Designing a small helical binder for GrpE

A phenylalanine, flanked by leucines and threonines, stood out on the helical surface we were looking at. It belonged to our target, GrpE from Pseudomonadota, the nucleotide exchange factor for the chaperone DnaK. Every structure and outcome here was a computational prediction, and none came from an assay.

The target sequence was: MTMSSPHSIEDEAVATEATDVATLLSENASLKDRLLRALADAENARRQADRKAEDTRKFAVAELARELLPVIDNLQRVLEARKTAQSSENDALLEGVETTLRLFLQTLERFGVKKIVASGQRFDPSLHEALMEADDASHPPGMVTQVLEDGYMIHDRLLRPARVVVSKKQPPMDQGSIL

The starting minibinder, 73 residues long, was: SVLEELMREMREALEAYEGRGYSFEEKGEIFLEAFRELMREFRRRNGGREPTPEESFRIIQFLIPALQRFLAS

The predicted pose of the binder on its target:
């Protein structure tokens, strides 16, 4: 058994080189695909980091404000109790408390902290927490009739919902649409 | 009183950080931690109770100028 013809050797060498090239092309495509995925992942991570850094700057005082809310609540209770008592001997002290609280809330407002306006508004589950429902003929159903605890926002983020009383949601339907 | 002592200590702690070139965010975090320490010590010295409305009024009266001064430093 002697050597194959030169034509047969050339065909085998060409086939071997074509197989090696096909393997290298496949490996190149795989590496390019992994590179593109790594670049996309890096860009997503960069965008997430940029969003986090922006949120940190925007919400720097959020935790401070949240921890100050109980102190604000204590002052609100004093003001609410005294308004019902109509004591003339304490009018100057209550004015001092009210002014001080207003100034403090104005100071916090400079950092984006705002009280949620809830009284007389339609109940909004994104801003309000209903603790009870009440019969209140003076309001349409689903309205906030009383604020039990003030809620606060910082910019577009909820620090604490307003805790409220709502008018009953289901008075008898008066539409006549039930035929 | 215990509360007046704690507020004085908080002011002194904040003074150590004034004029150091901290960013706004860093100043906010420093102030928050100083306030947390004041409240932690208040509770510790008062058997775990929260401030009364009168104590809360005094805390806020102290915090307004303290925050403004520190953020401006």
């Amino acid at each position: 058994m002697t050597m194959s013809s030169p034509h047969s050797i050339e065909d085998e060498a060409v086939a071997t080189e074509a197989t090696d090239v096909a393997t290298l092309l496949s490996e190149n495509a795989s590496l390019k695909d992994r590179l593109l995925r790594a670049l996309a992942d890096a860009e997503n991570a960069r965008r997430q980091a940029d969003r986090k850094a922006e949120d940190t700057r925007k919400f720097a005082v959020a935790e401070l404000a949240r921890e100050l809310l109980p102190v604000i609540d204590n002052l609100q209770r004093v003001l609410e109790a005294r308004k019902t008592a109509q004591s003339s001997e304490n009018d100057a002290l209550l004015e001092g408390v009210e002014t001080t609280l207003r100034l403090f809330l104005q100071t916090l407002e400079r950092f984006g902290v705002k009280k949620i306006v809830a009284s007389g508004q339609r109940f909004d589950p994104s801003l309000h927490e209903a603790l009870m429902e009440a019969d209140d003929a003076s309001h349409p159903p689903g309205m906030v009739t009383q604020v039990l605890e003030d809620g606060y926002m910082i910019h577009d983020r909820l620090l604490r919902p307003a805790r409220v009383v709502v008018s009953k949601k289901q008075p008898p339907m008066d539409q006549g649409s039930i035929l | 009183s215990v509360l007046e002592e704690l507020m004085r200590e908080m002011r002194e702690a904040l003074e150590a950080y004034e004029g150091r070139g901290y960013s706004f965010e860093e100043k906010g975090e420093i102030f928050l931690e100083a306030f947390r320490e004041l409240m932690r010590e208040f509770r510790r010295r008062n058997g775990g109770r929260e401030p009364t409305p009168e104590e809360s009024f005094r805390i806020i009266q102290f915090l307004i100028p303290a925050l403004q001064r520190f953020l401006a430093s």

Each round made replacements in the binder and compared the result with the best design so far, the parent sequence.

We began with Ile60Tyr in helix 3. The starting design had no reliable docked position, so the isoleucine had no known partners. The bottom line was poorer predicted binding. The variant did not dock convincingly either, leaving no contacts to explain the loss.

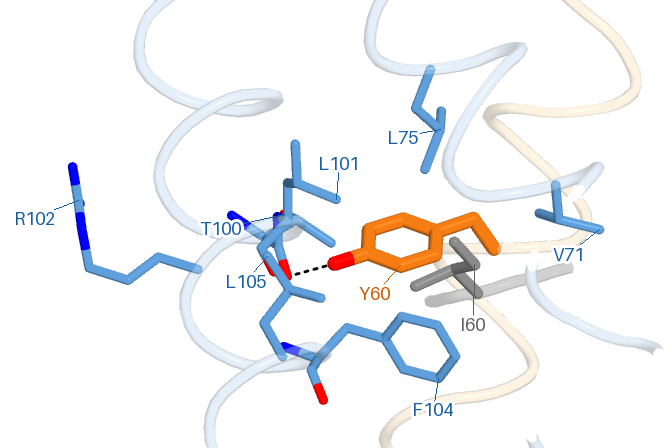
Ile60Tyr near target Val71, Leu75 and Phe104, with the old side chain gray, the new one orange and target residues blue. In every panel, a dashed line is a polar contact in that particular model; the discussion ignores those that don't recur across predictions.

Round two paired Leu32Tyr/Ser56Leu, in helices 2 and 3, again with no contacts to start from. Checked in silico, this looked like a downgrade. Both side chains grew, but the pose stayed uncertain and neither could be singled out.

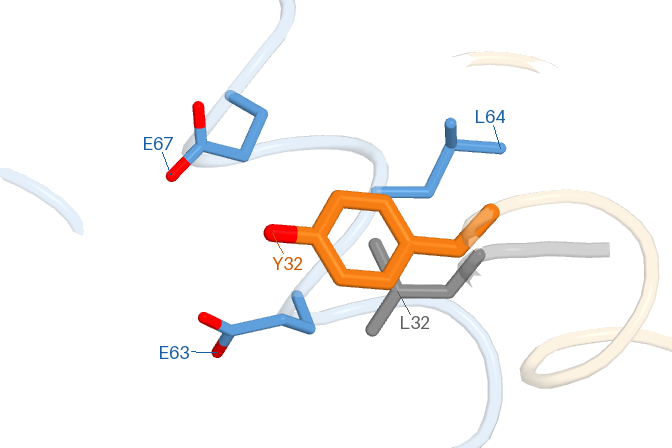
Leu32Tyr with target Glu63, Leu64 and Glu67.

Round three tried Phe57Leu in helix 3, its partners still unknown. In this variant, the binder's predicted hold was about unchanged. Trading a ring for a smaller hydrophobic group did not settle the pose.

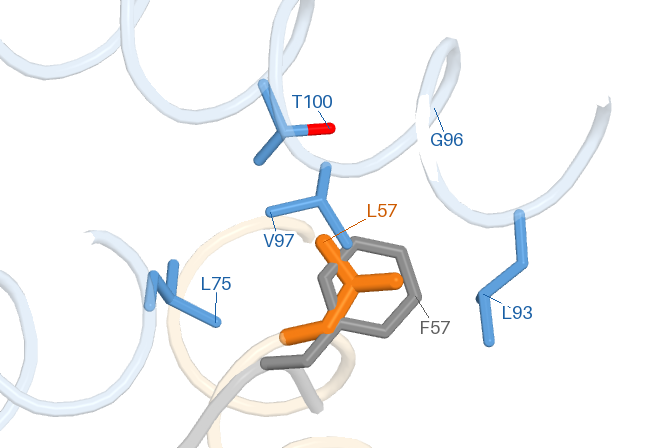
Phe57Leu with target Leu75, Val97 and Thr100.

Round four brought Phe24Met/Gln68His, in helices 2 and 3, neither yet placed on the target. The binder was modelled to bind much as before, and still had no dependable pose.

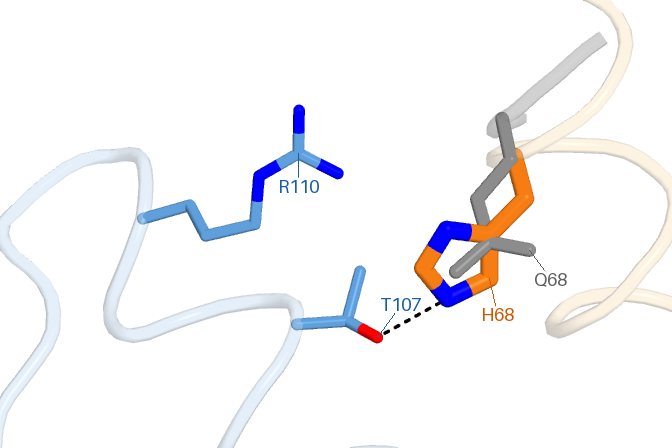
Gln68His with target Thr107 and Arg110.

Round five changed another unplaced residue, with Phe35Met in helix 2. Following this replacement, the binder was predicted to bind more weakly. A rigid ring had become a flexible chain, but without a trustworthy pose the cause remained open.

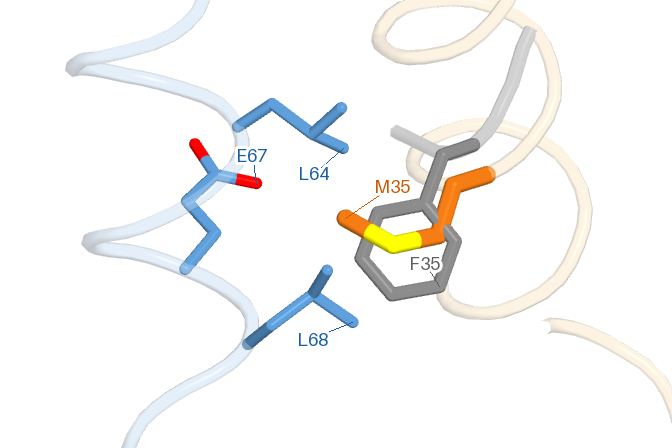
Phe35Met with target Leu64, Glu67 and Leu68.

Round six was Gly28Ala, at a helix 2 glycine with no established contacts. Once it was introduced, the computed verdict was a large improvement. The complex now had a credible pose, with Ala28 against target Ala60. Alanine favors a helix more than glycine does, so the methyl group probably both steadied helix 2 and filled a small gap. This became the parent sequence.

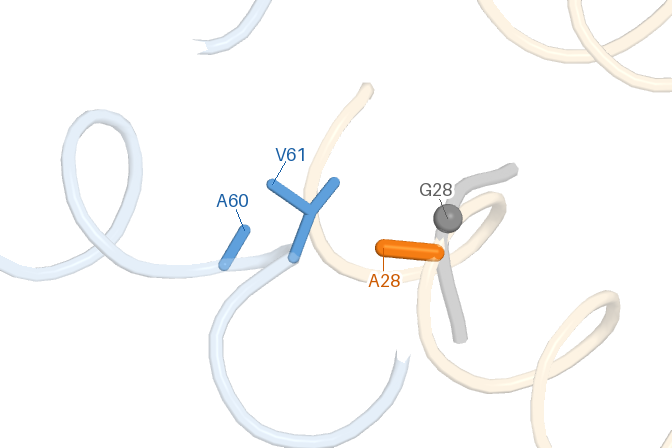
Gly28Ala with target Ala60 and Val61.

Round seven tested Ser56Leu alone, at a serine that hydrogen-bonded to target Asn74. The bottom line was far poorer predicted binding. Leucine lay against target Val71, Asn74 and Leu75, but the serine's bond vanished, as did one from the backbone of binder Pro51 to Asn74. Hydrophobic bulk apparently could not substitute for those polar links.

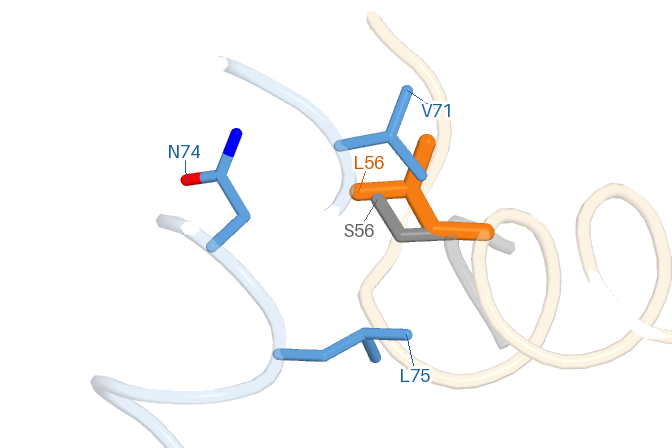
Ser56Leu with target Val71, Asn74 and Leu75.

Round eight made Leu63Val in helix 3, where the leucine rested on our prominent phenylalanine, target Phe104. In silico, it looked like a major downgrade. Valine touched target Leu68 instead, and binder Leu67 lost target Phe104 and Thr107. A side chain branched close to the backbone probably fitted poorly and shifted the helix.

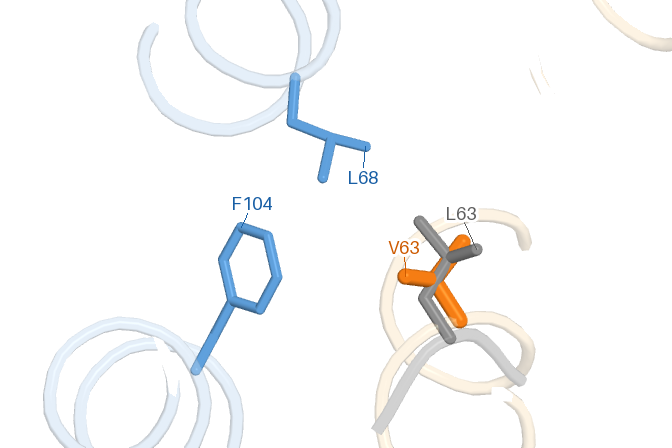
Leu63Val with target Leu68 and Phe104.

Round nine combined Phe57Val/Leu67Ala in helix 3. Phe57 had covered target Leu75, Val97 and Thr100, and Leu67 had met Phe104 and Thr107. The variant's predicted hold was much weaker. Val57 no longer reached Leu75, and Ala67 made no lasting contact. Lost hydrophobic packing was the likely cause, though the blame could not be divided.

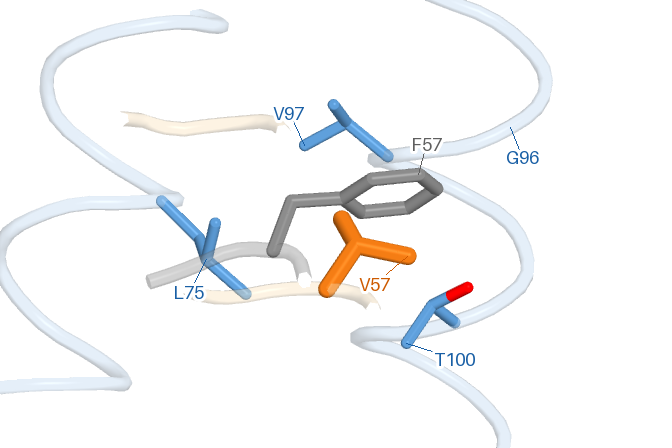
Phe57Val with target Leu75, Val97 and Thr100.

Round ten took Pro51Thr, in the loop whose backbone bonded to target Asn74. The binder was now expected to bind less readily. Threonine kept that bond and added another to Asn74, so the contacts did not explain the result. Perhaps proline's rigidity had held the loop in shape.

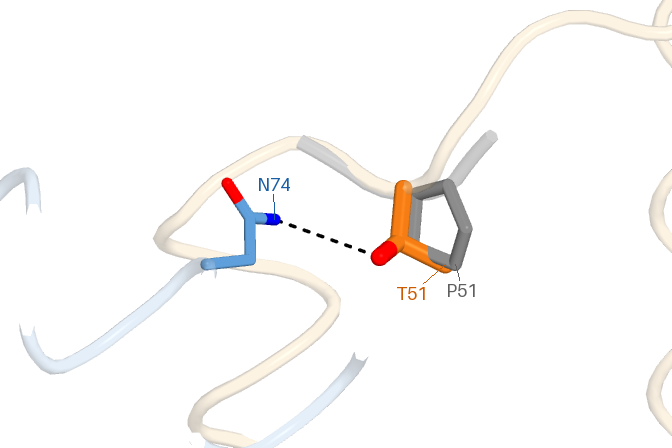
Pro51Thr with target Asn74.

Round eleven paired Glu25Gln/Ala72Glu. Glu25, in helix 2, had lain against target Thr56, Arg57 and Ala60, while Ala72, in helix 3, only grazed Arg110 and Phe111. Following these replacements, predicted binding was about as strong as before. Glu72 gained a salt bridge to Arg110 and contact with Phe111, but Gln25 left Arg57, and binder Arg36 lost its bridge to target Glu63. Gains and losses may have cancelled, and the parent sequence stayed.

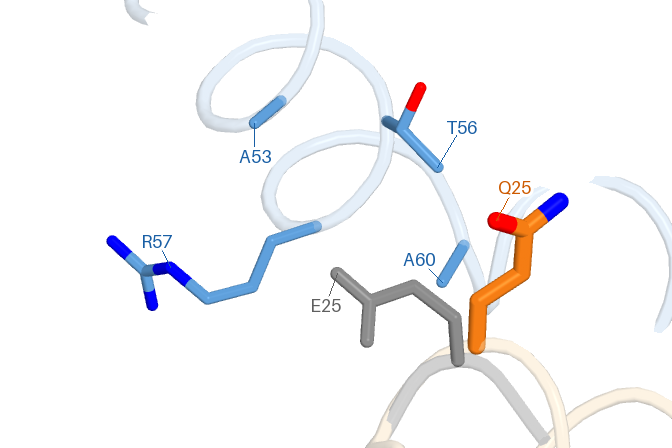
Glu25Gln with target Thr56, Arg57 and Ala60.

Round twelve brought Ile60Ala/Gln68Glu in helix 3. Ile60 had packed against target Val71, Leu75 and Phe104, and Gln68 had just brushed Thr107 and Arg110. With both introduced, the computed verdict was improvement. Binder Ala60 kept only Phe104, while Glu68 hydrogen-bonded to Thr107 and formed a salt bridge with Arg110. The matching charge may have helped, or the smaller residue may have let the helix sit closer, but neither was tested alone. Both joined Ala28 in the parent sequence.

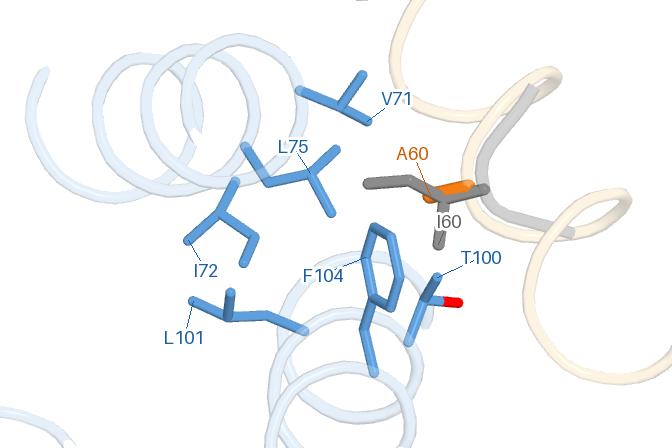
Ile60Ala with target Val71, Leu75 and Phe104.

Round thirteen tried Ala28Gln/Leu63Ile. Binder Ala28 had sat on target Ala60 and Val61, and Leu63 on Phe104. The bottom line was much poorer predicted binding. The new residues kept those partners, and Ile63 added target Leu68, yet binder Phe24 lost target Ala60 and Val61, and Ile59 lost Val71. Glutamine may have wedged the helices apart, or isoleucine, branched like valine, may have fitted badly.

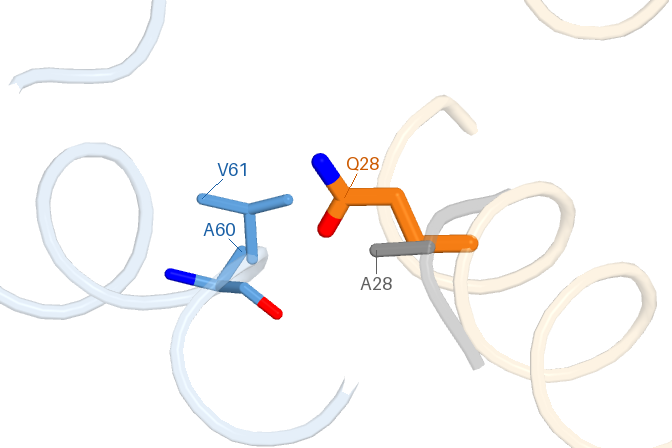
Ala28Gln with target Ala60 and Val61.

Round fourteen combined Phe35Lys/Phe57Tyr. Phe35 had touched target Leu68, and Phe57 had spanned Leu75, Gly96, Val97 and Thr100. Checked in silico, the pair looked like a severe downgrade. Lys35 gave up Leu68 for a hydrogen bond to the backbone of target Glu67, Tyr57 additionally reached Leu93, and binder Leu63 lost Phe104. Either the charge or the hydroxyl could have been unwelcome in such hydrophobic surroundings.

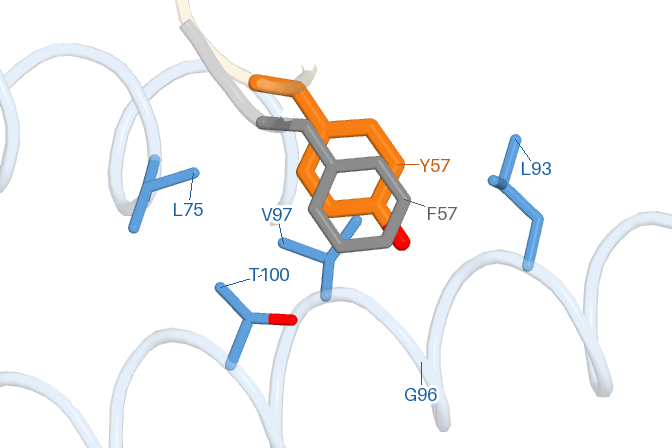
Phe57Tyr with target Leu75, Leu93, Gly96, Val97 and Thr100.

Round fifteen revisited Phe57Leu, now with the ring placed on target Leu75, Gly96, Val97 and Thr100. In this variant, the predicted hold was essentially unchanged. Leucine retained all but Gly96, though binder Ser56 packed less against Asn74. The patch seemed to need a sizeable nonpolar group, not necessarily a ring. The parent sequence kept its phenylalanine.

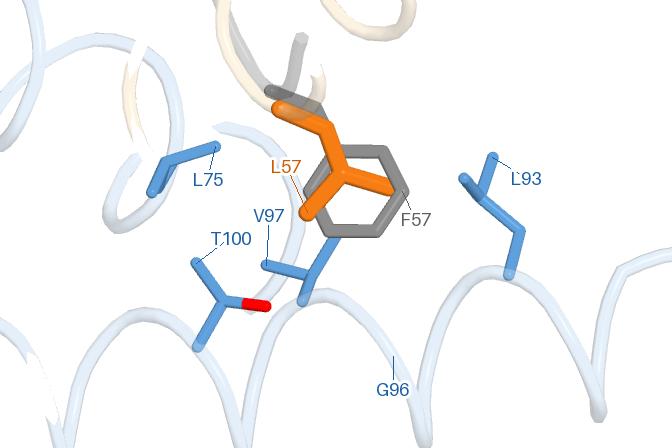
Phe57Leu with target Leu75, Gly96, Val97 and Thr100.

Round sixteen paired Phe35Leu/Ala60Leu, where the old residues touched target Leu68 and Phe104, respectively. The binder was now predicted to bind far less readily. Leu35 added target Glu67, and Leu60 added Val71, Leu75 and Leu101. Meanwhile binder Ile59, Leu63 and Leu67 lost target Val71, Phe104 and Thr107, respectively. Leu60 may have crowded out its neighbors, although losing the ring at 35 could also have mattered.

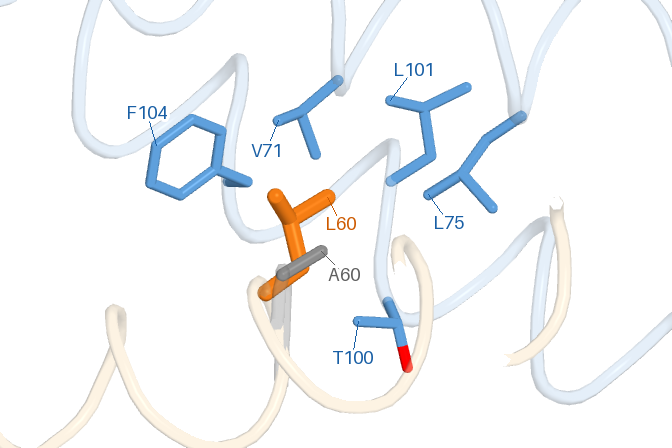
Ala60Leu with target Val71, Leu75, Leu101 and Phe104.

The best design overall was therefore Gly28Ala/Ile60Ala/Gln68Glu, with a confidently modelled interface and far better predicted binding than the start.

Its sequence was: SVLEELMREMREALEAYEGRGYSFEEKAEIFLEAFRELMREFRRRNGGREPTPEESFRIAQFLIPALERFLAS

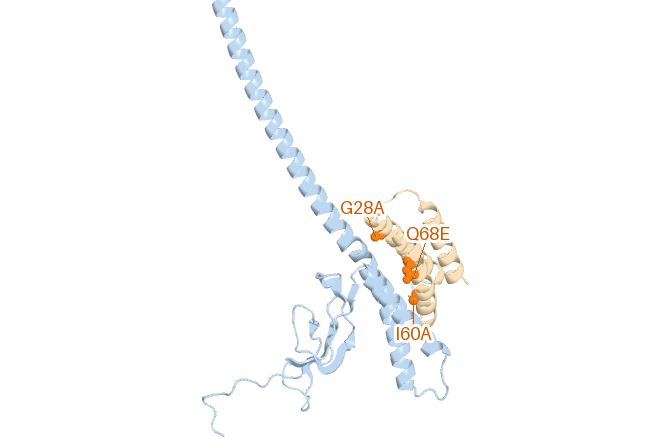
The final complex, with the target pale blue, the binder pale orange and side chains that differ from the start as orange spheres.

So what did this target want? The predictions favored a hydrophobic face built from two binder helices. On helix 3, Ala60, Leu63, Ile64 and Leu67 surrounded target Phe104, while phenylalanine or leucine at 57 covered Leu75, Val97 and Thr100. On helix 2, alanine at 28 fitted against target Ala60 and Val61, with Phe24 alongside and Phe35 on target Leu68.

At the edges, they favored polar partners: binder Ser56 for target Asn74, with proline kept at 51, Arg36 for target Glu63 and Glu67, and Glu68 for target Thr107 and Arg110. The support for Glu68 was shared with Ala60.

They disfavored glycine at 28, leucine at 56, valine at 63 and methionine at 35. With less certainty, since the evidence came largely from paired replacements, they argued against bulk at 28 or 60, isoleucine at 63, lysine or leucine at 35, tyrosine at 57, and trimming 57 and 67 together. Extra contacts at one position were no guarantee of better predicted binding, especially when its neighbors lost theirs.